The target was a DUF6894 domain-containing protein from Microvirga, or one domain of it. The site spanned a helical face rich in leucine and histidine, neighbouring strands and an adjoining loop.

Target sequence: MPKYFFNIVLDGQSTLDGLGQPFPDEITARAHARHLTLLLADRCRDPMNSFVAVSGMDGRLIFKVAFQPSETQT

The starting binder was this nanobody: QVQLQESGGGLVQAGGSLRLSCAASGRGLSLNNMAWFRQTPGKEREFVAAILWIFNVTLYADSVKGRLTISRGNAKNTVSLQMNVLKPDDTAVYYCAASGTRFGRASAYWGQGTQVTVSS

Modelled complex:
């Protein structure tokens, strides 16, 4: 299976993924990236500068998944 | 340089429990996450569980959710894998892995593995 690397940018701060994780295709890899954004949503203060950047084995960016803005913050 | 050491593997009956541990050590070690993978002969290594170190967030493969729990160990750069309700299909070599940042680049480190065998 193809291997994907999930680099997390949260409030402008990067956390690099050196291990990666195999998925059958980009659709399943994108679902995992979205899951990461949900798991970390309570940590995100600046959604405009927060996303998961997904790359393949060659190091090239394949896609990004943005964090969603909080709608319940008062 | 960076070394990962697994412990806690062994033989257990189906339905039983095991606790694996892994410690990472080395100069200039800056971890982003630690994880467990497993491998059976003739198959690709598969993801089991990870902890995103900086965020203290855990991830699990669907096949192990609710049965296996990854957590931080008591010592620095240590993780544990609590394995409950073990099935014969959980038989594998379990590898500890860590990801870090070194000289601005992503890095990966792997342990030698520990055998877990679940008999019926």
């Amino acid at each position: 299976m193809p291997k994907y690397f999930f680099n997390i940018v949260l409030d402008g701060q990067s956390t690099l993924d050196g291990l990666g994780q195999p998925f059958p295709d980009e659709i399943t890899a994108r679902a995992h990236a979205r899951h990461l954004t949900l798991l970390l949503a309570d940590r995100c203060r600046d959604p405009m500068n927060s996303f998961v950047a997904v790359s393949g084995m060659d190091g090239r960016l394949i896609f990004k998944v943005a964090f969603q803005p909080s709608e319940t913050q008062t | 340089q960076v070394q990962l050491q697994e412990s806690g593997g062994g033989l257990v009956q189906a339905g039983g429990s095991l606790r694996l541990s892994c410690a990472a050590s080395g100069r200039g070690l800056s971890l982003n996450n630690m994880a467990w993978f497993r491998q059976t002969p003739g198959k690709e290594r598969e993801f089991v569980a990870a902890i995103l170190w900086i965020f203290n967030v855990t991830l699990y493969a669907d096949s192990v959710k609710g049965r296996l729990t990854i957590s931080r160990g008591n010592a620095k750069n240590t993780v544990s894998l609590q394995m409950n309700v073990l099935k014969p299909d959980d038989t594998a070599v379990y590898y500890c892995a860590a990801s870090g940042t070194r000289f601005g680049r992503a890095s990966a480190y792997w342990g030698q593995g520990t055998q877990v065998t679940v008999s019926s």

Every structure here was computed, and every effect on binding was judged from a prediction model's assessment of the interface rather than measured. Numbering is sequential along each chain and follows no antibody scheme.

The first mutant was L29D/T101Q. Leu29 in CDR1 had no steady hold on the target, and Thr101 in CDR3 only grazed target Leu16. The pair came out ahead in the prediction and became the running best. Gln101 lay against Leu16 and hydrogen-bonded to the target backbone at Ser14 and Leu16, while Asp29 stayed unengaged. Glutamine's longer reach was the likely explanation, though the substitutions were not tested separately.

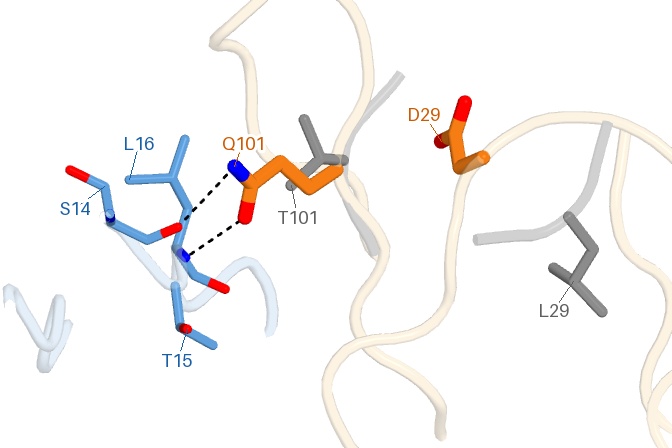
T101Q and L29D with target Ser14, Thr15 and Leu16, showing old side chains in gray, new ones in orange and target residues in blue. The close-ups each come from a single predicted structure, whose polar contacts are dashed; a bond that most other predictions lack is treated as absent in the text.

In N32H/A35L/S99N, Asn32 had rested on target Thr15 and bonded to the Leu16 backbone, and Ala35 had brushed target Leu19. Ser99 had touched Leu19 and bonded to the target backbone at Leu16 and Gly18. This mutant fell far behind in the prediction. It could not be placed reliably, perhaps because larger side chains disrupted closely fitted hydrogen bonds.

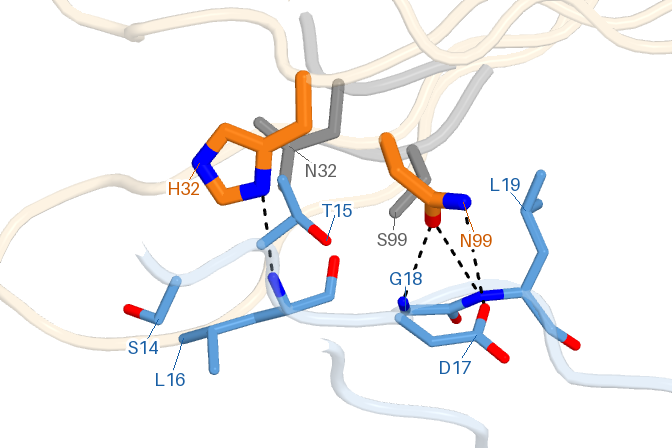
S99N and N32H with the target stretch from Ser14 to Leu19.

Q101L/Y109K replaced the backbone-bonding Gln101 and a tyrosine that skimmed target Leu19. The prediction put it far behind. No dependable pose emerged; leucine cannot make glutamine's side-chain hydrogen bonds, but the new lysine may also have contributed.

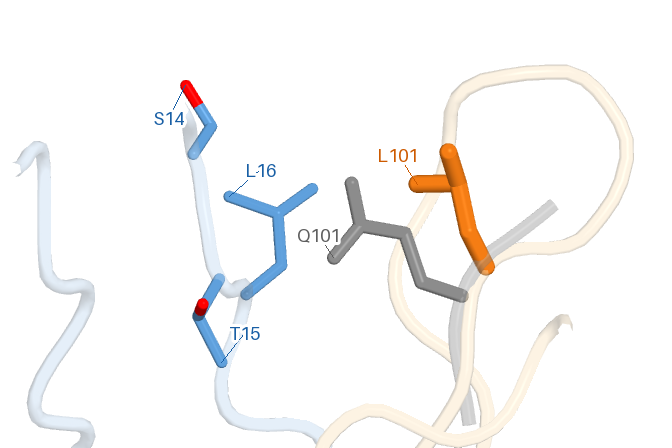
Q101L with target Ser14, Thr15 and Leu16.

A35M/F55Y/S99A changed Ala35 and Ser99, both beside target Leu19, along with Phe55 in CDR2. That ring had sat among target Ile8, Leu10, Thr15, Leu40 and Arg43, with its backbone bonded to Arg43. The mutant came out far behind, with no trustworthy pose. A hydroxyl added to a greasy pocket, one removed at position 99, or methionine's bulk could each have been responsible.

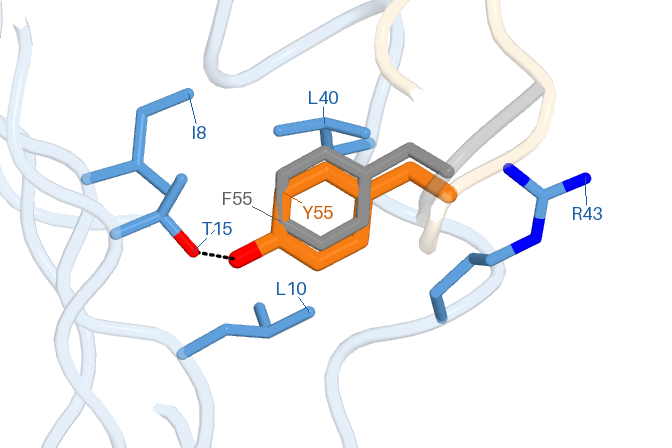
F55Y with target Ile8, Leu10, Thr15, Leu40 and Arg43.

Next came N56Y/A106I, where Asn56 had grazed target Arg43 and Ala106 had leaned on target Leu16. It trailed the running best by a wide margin. Tyr56 gained nothing, while Ile106 touched target Leu16 and Gly18, and binder Gln101 lost its backbone bonds. The branched isoleucine may have pushed CDR3 out of register.

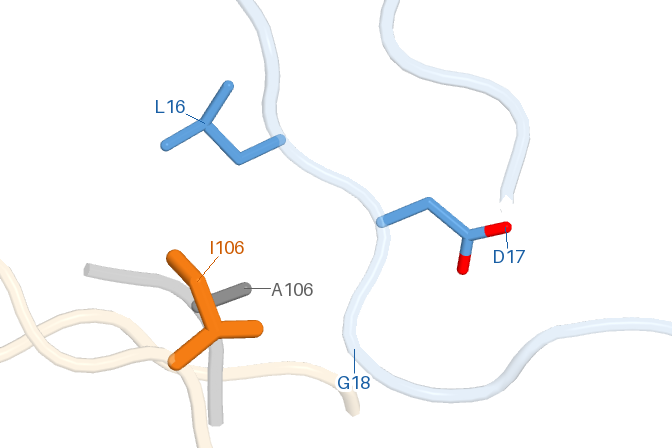
A106I with target Leu16, Asp17 and Gly18.

L59A trimmed a CDR2 leucine that rested on target Leu36. This alone left the design far behind in the prediction. Ala59 made no lasting contact, and binder Val57 also lost target Leu39, suggesting that the leucine held this edge of the nanobody against the helix.

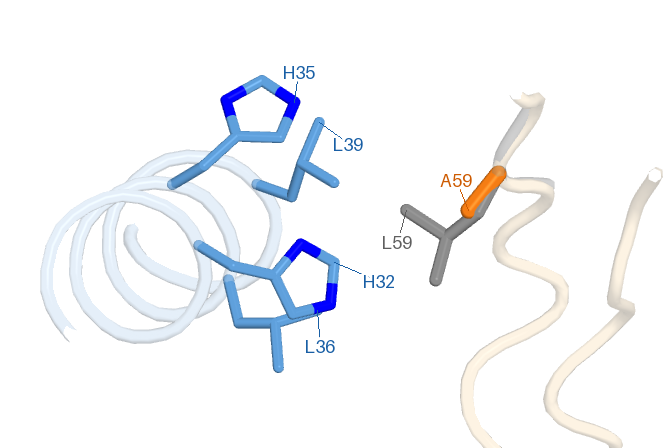
L59A with target His32, His35, Leu36 and Leu39.

N33Q lengthened a CDR1 residue that only just reached target Asp17 and Leu19. It came out ahead and was carried forward. Gln33 hydrogen-bonded to Asp17 and settled against Leu19, so one extra methylene apparently brought the same amide within reach of a partner.

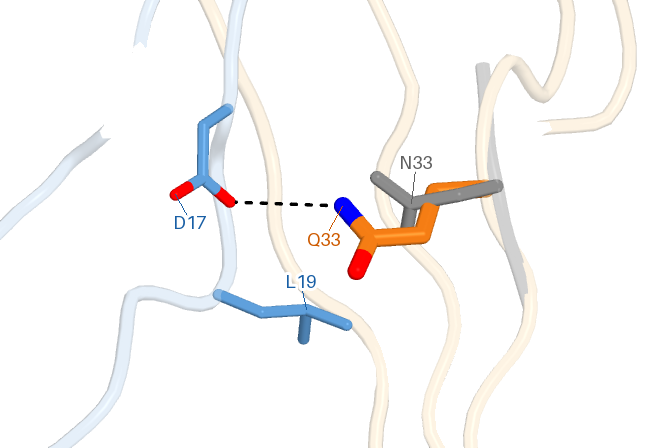
N33Q with target Asp17 and Leu19.

A106P revisited the alanine lying on target Leu16. The prediction placed it about level with the running best, and alanine stayed. Proline kept the same contact, so its compact ring seemed to fit without adding anything.

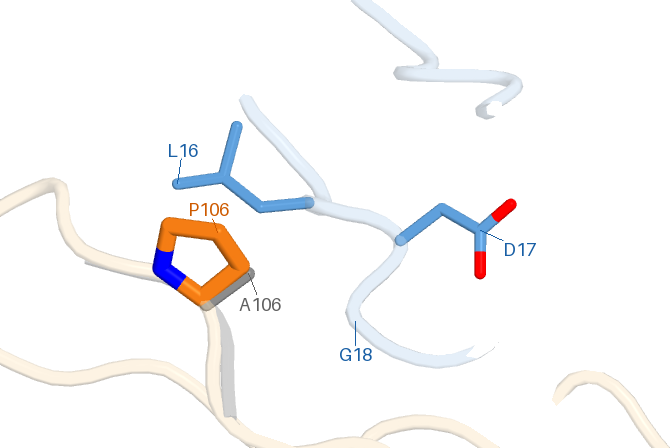
A106P with target Leu16, Asp17 and Gly18.

G28T/I54N/G100I replaced two glycines lacking steady target contacts and an isoleucine that touched target Thr15. The mutant finished ahead, and all three substitutions joined the running best. None of the new residues engaged the target consistently, and binder Trp110 lost target Leu19. The contacts did not explain this gain.

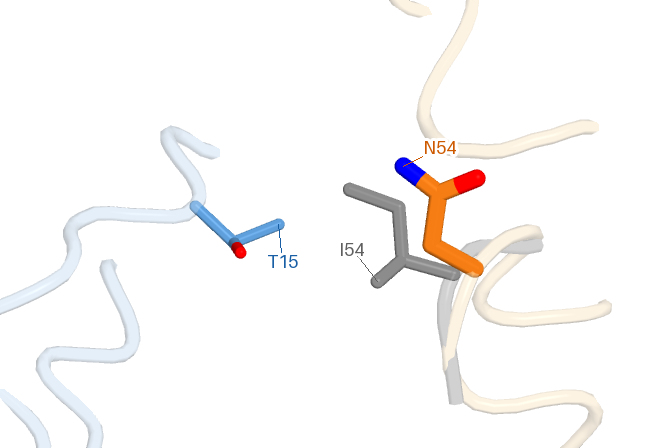
I54N with target Thr15.

F55M/R105G exchanged the ring in the hydrophobic pocket and an arginine at the fringe of target Leu16. It came out behind. Met55 kept the backbone bond and most of the packing but missed target Leu10, and Gly105 stayed peripheral. Binder Val57 gained target Leu40, while binder Leu59 lost target His32. Methionine probably filled the pocket less completely, although glycine's flexibility could also have mattered.

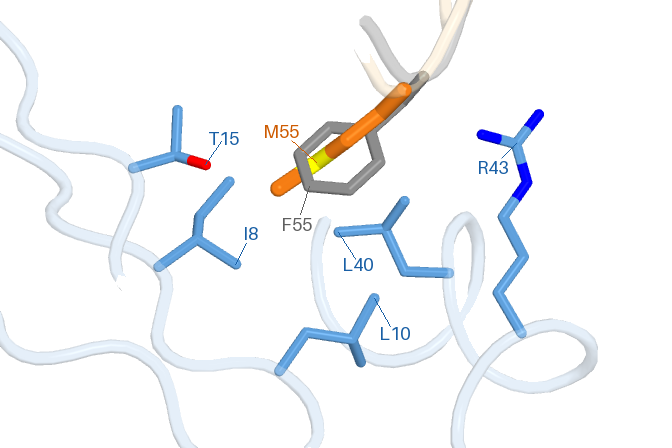
F55M with target Ile8, Leu10, Thr15, Leu40 and Arg43.

V57L/R105W altered the same arginine and a valine seated on target Leu39. In the prediction it dropped far behind. Without a reliable pose, crowding by either new side chain was only a guess.

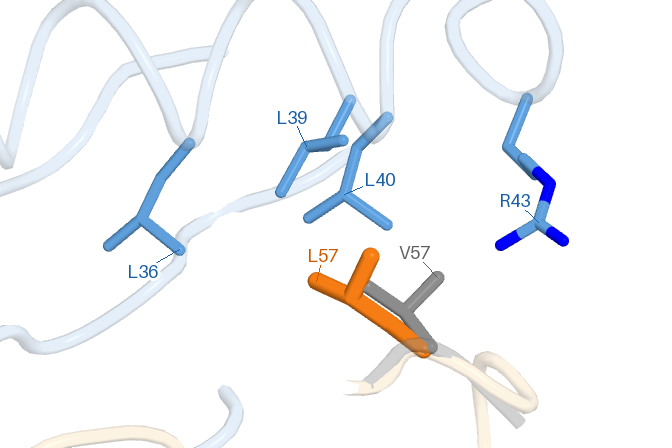
V57L laid onto the earlier design's pose, with target Leu36, Leu39, Leu40 and Arg43.

Q33N/Q101K/A106S changed both glutamines, bonded respectively to target Asp17 and the Ser14 and Leu16 backbone, plus the alanine on Leu16. It landed far behind and could not be positioned with confidence. Disturbing both polar anchors at once was a plausible cause.

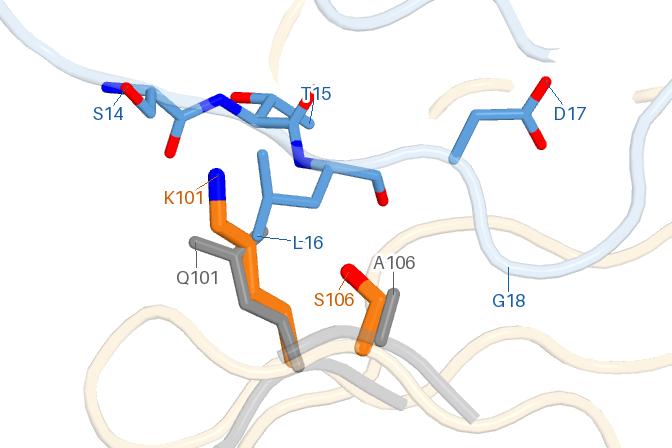
Q101K and A106S laid onto the earlier design's pose, with target Ser14 through Gly18.

In A97N/G104N/A108G, Ala97 had rested on target Leu19, Gly104 had skimmed target Leu16, and Ala108 had brushed target Gly18 and Leu19. The prediction put this mutant behind. Both asparagines kept the old contacts, and Gly108 formed a backbone-to-backbone bond with Gly18. Binder Val57, Leu59 and Ser99 gained packing, though Leu59 lost target His32. The cost of a polar amide against Leu19 may have outweighed the additions.

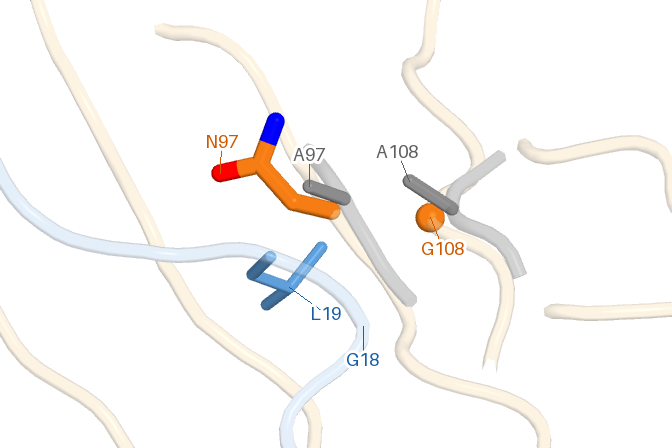
A108G and A97N with target Gly18 and Leu19.

N32L/V57N/R105N replaced the asparagine bonded to the target's Leu16 backbone, the valine on target Leu39 and the peripheral arginine. It came out far behind. Leu32 touched target Thr15 and Leu16 without the bond, Asn57 met target Leu39 and Leu40 and bonded to Arg43, and Asn105 remained marginal. Despite some added packing elsewhere, binder Gln33, Gln101 and Leu59 lost their holds on target Asp17, Ser14 and His32, respectively. The hydrogen bonds along the strand and loop seemed to depend on one another.

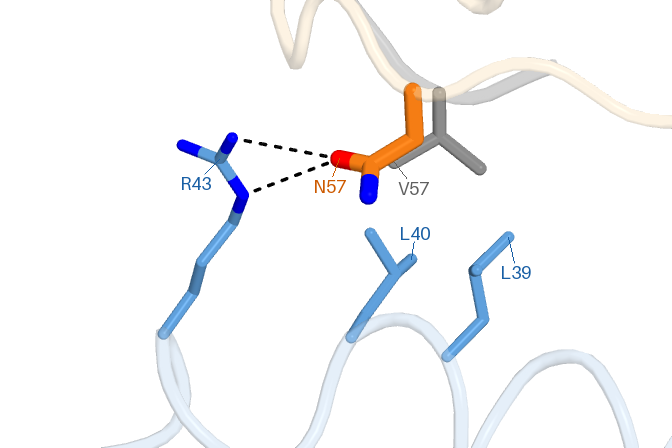
V57N with target Leu39, Leu40 and Arg43.

T28G/Q33N/Q101T restored the starting residues in place of the unengaged Thr28 and the two hydrogen-bonding glutamines. It ended far behind the running best. Asn33 and Thr101 scarcely reached the target, binder Leu59 lost target His32, and new packing by binder Asn32, Val57 and Trp110 did not compensate. The shorter side chains probably could not span the gap.

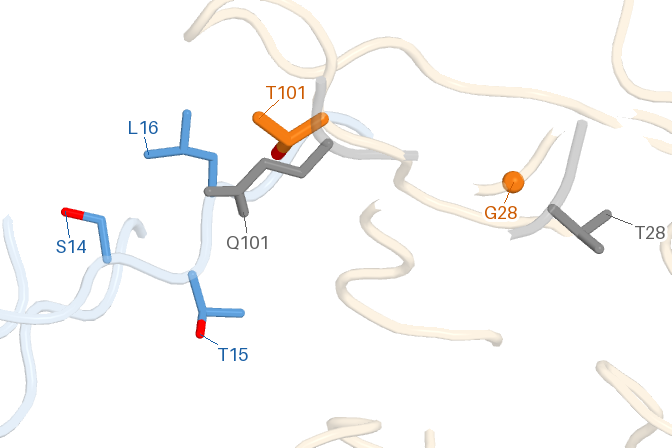
Q101T and T28G with target Ser14, Thr15 and Leu16.

Q33D/A98W changed the glutamine bonded to target Asp17 and an alanine grazing target Leu19. The prediction left it far behind. The pose shifted, Asp33 only brushed target Thr15 and Leu19, Trp98 gained nothing, and binder Asn32 came off Thr15. Repulsion between the aspartates was a likely cause, possibly compounded by tryptophan's bulk.

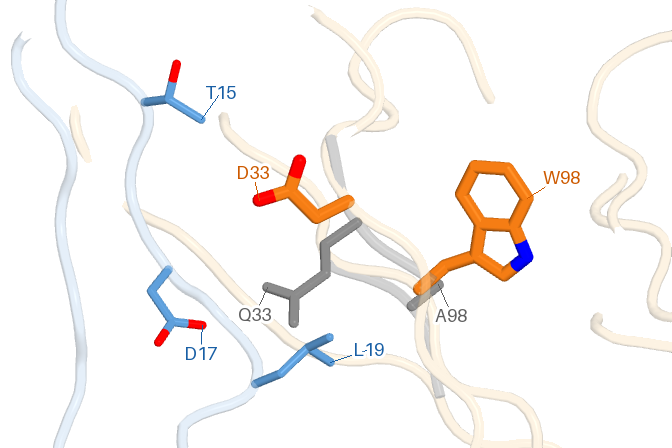
Q33D and A98W with target Thr15, Asp17 and Leu19.

The best design overall carried G28T/L29D/N33Q/I54N/G100I/T101Q. It came out far ahead of the starting nanobody in the prediction, with a confidently modelled interface.

Its sequence was: QVQLQESGGGLVQAGGSLRLSCAASGRTDSLNQMAWFRQTPGKEREFVAAILWNFNVTLYADSVKGRLTISRGNAKNTVSLQMNVLKPDDTAVYYCAASIQRFGRASAYWGQGTQVTVSS

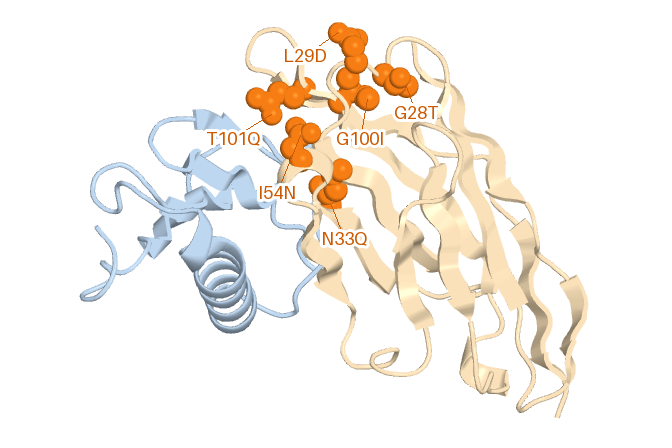
The whole final complex, with the target in pale blue, the binder in pale orange and side chains that differ from the start as orange spheres.

Along the target's strand and loop, from Ser14 to Leu19, the predictions favored neutral hydrogen-bonding side chains of suitable length. Binder Gln33 reached target Asp17, the only gain traced to a single substitution, while binder Gln101, Asn32 and Ser99 bonded to the target backbone. Compact nonpolar residues suited the flanking target leucines: alanine at binder position 97 against Leu19, and alanine or proline at 106 against Leu16. Framework Glu44 and Phe47 met target Met1 and Gln21 but were never varied.

Toward the helix, the predictions favored hydrophobic binder residues: Phe55 in the pocket lined by target Ile8, Leu10 and Leu40, Val57 on target Leu39, and Leu59 on target His32 and Leu36. The clearest thing to avoid was shortening Leu59. Combined substitutions also argued, less directly, against replacing Phe55, putting an acid beside target Asp17, adding bulk near the target loop, or trading the hydrogen bonds there for extra packing.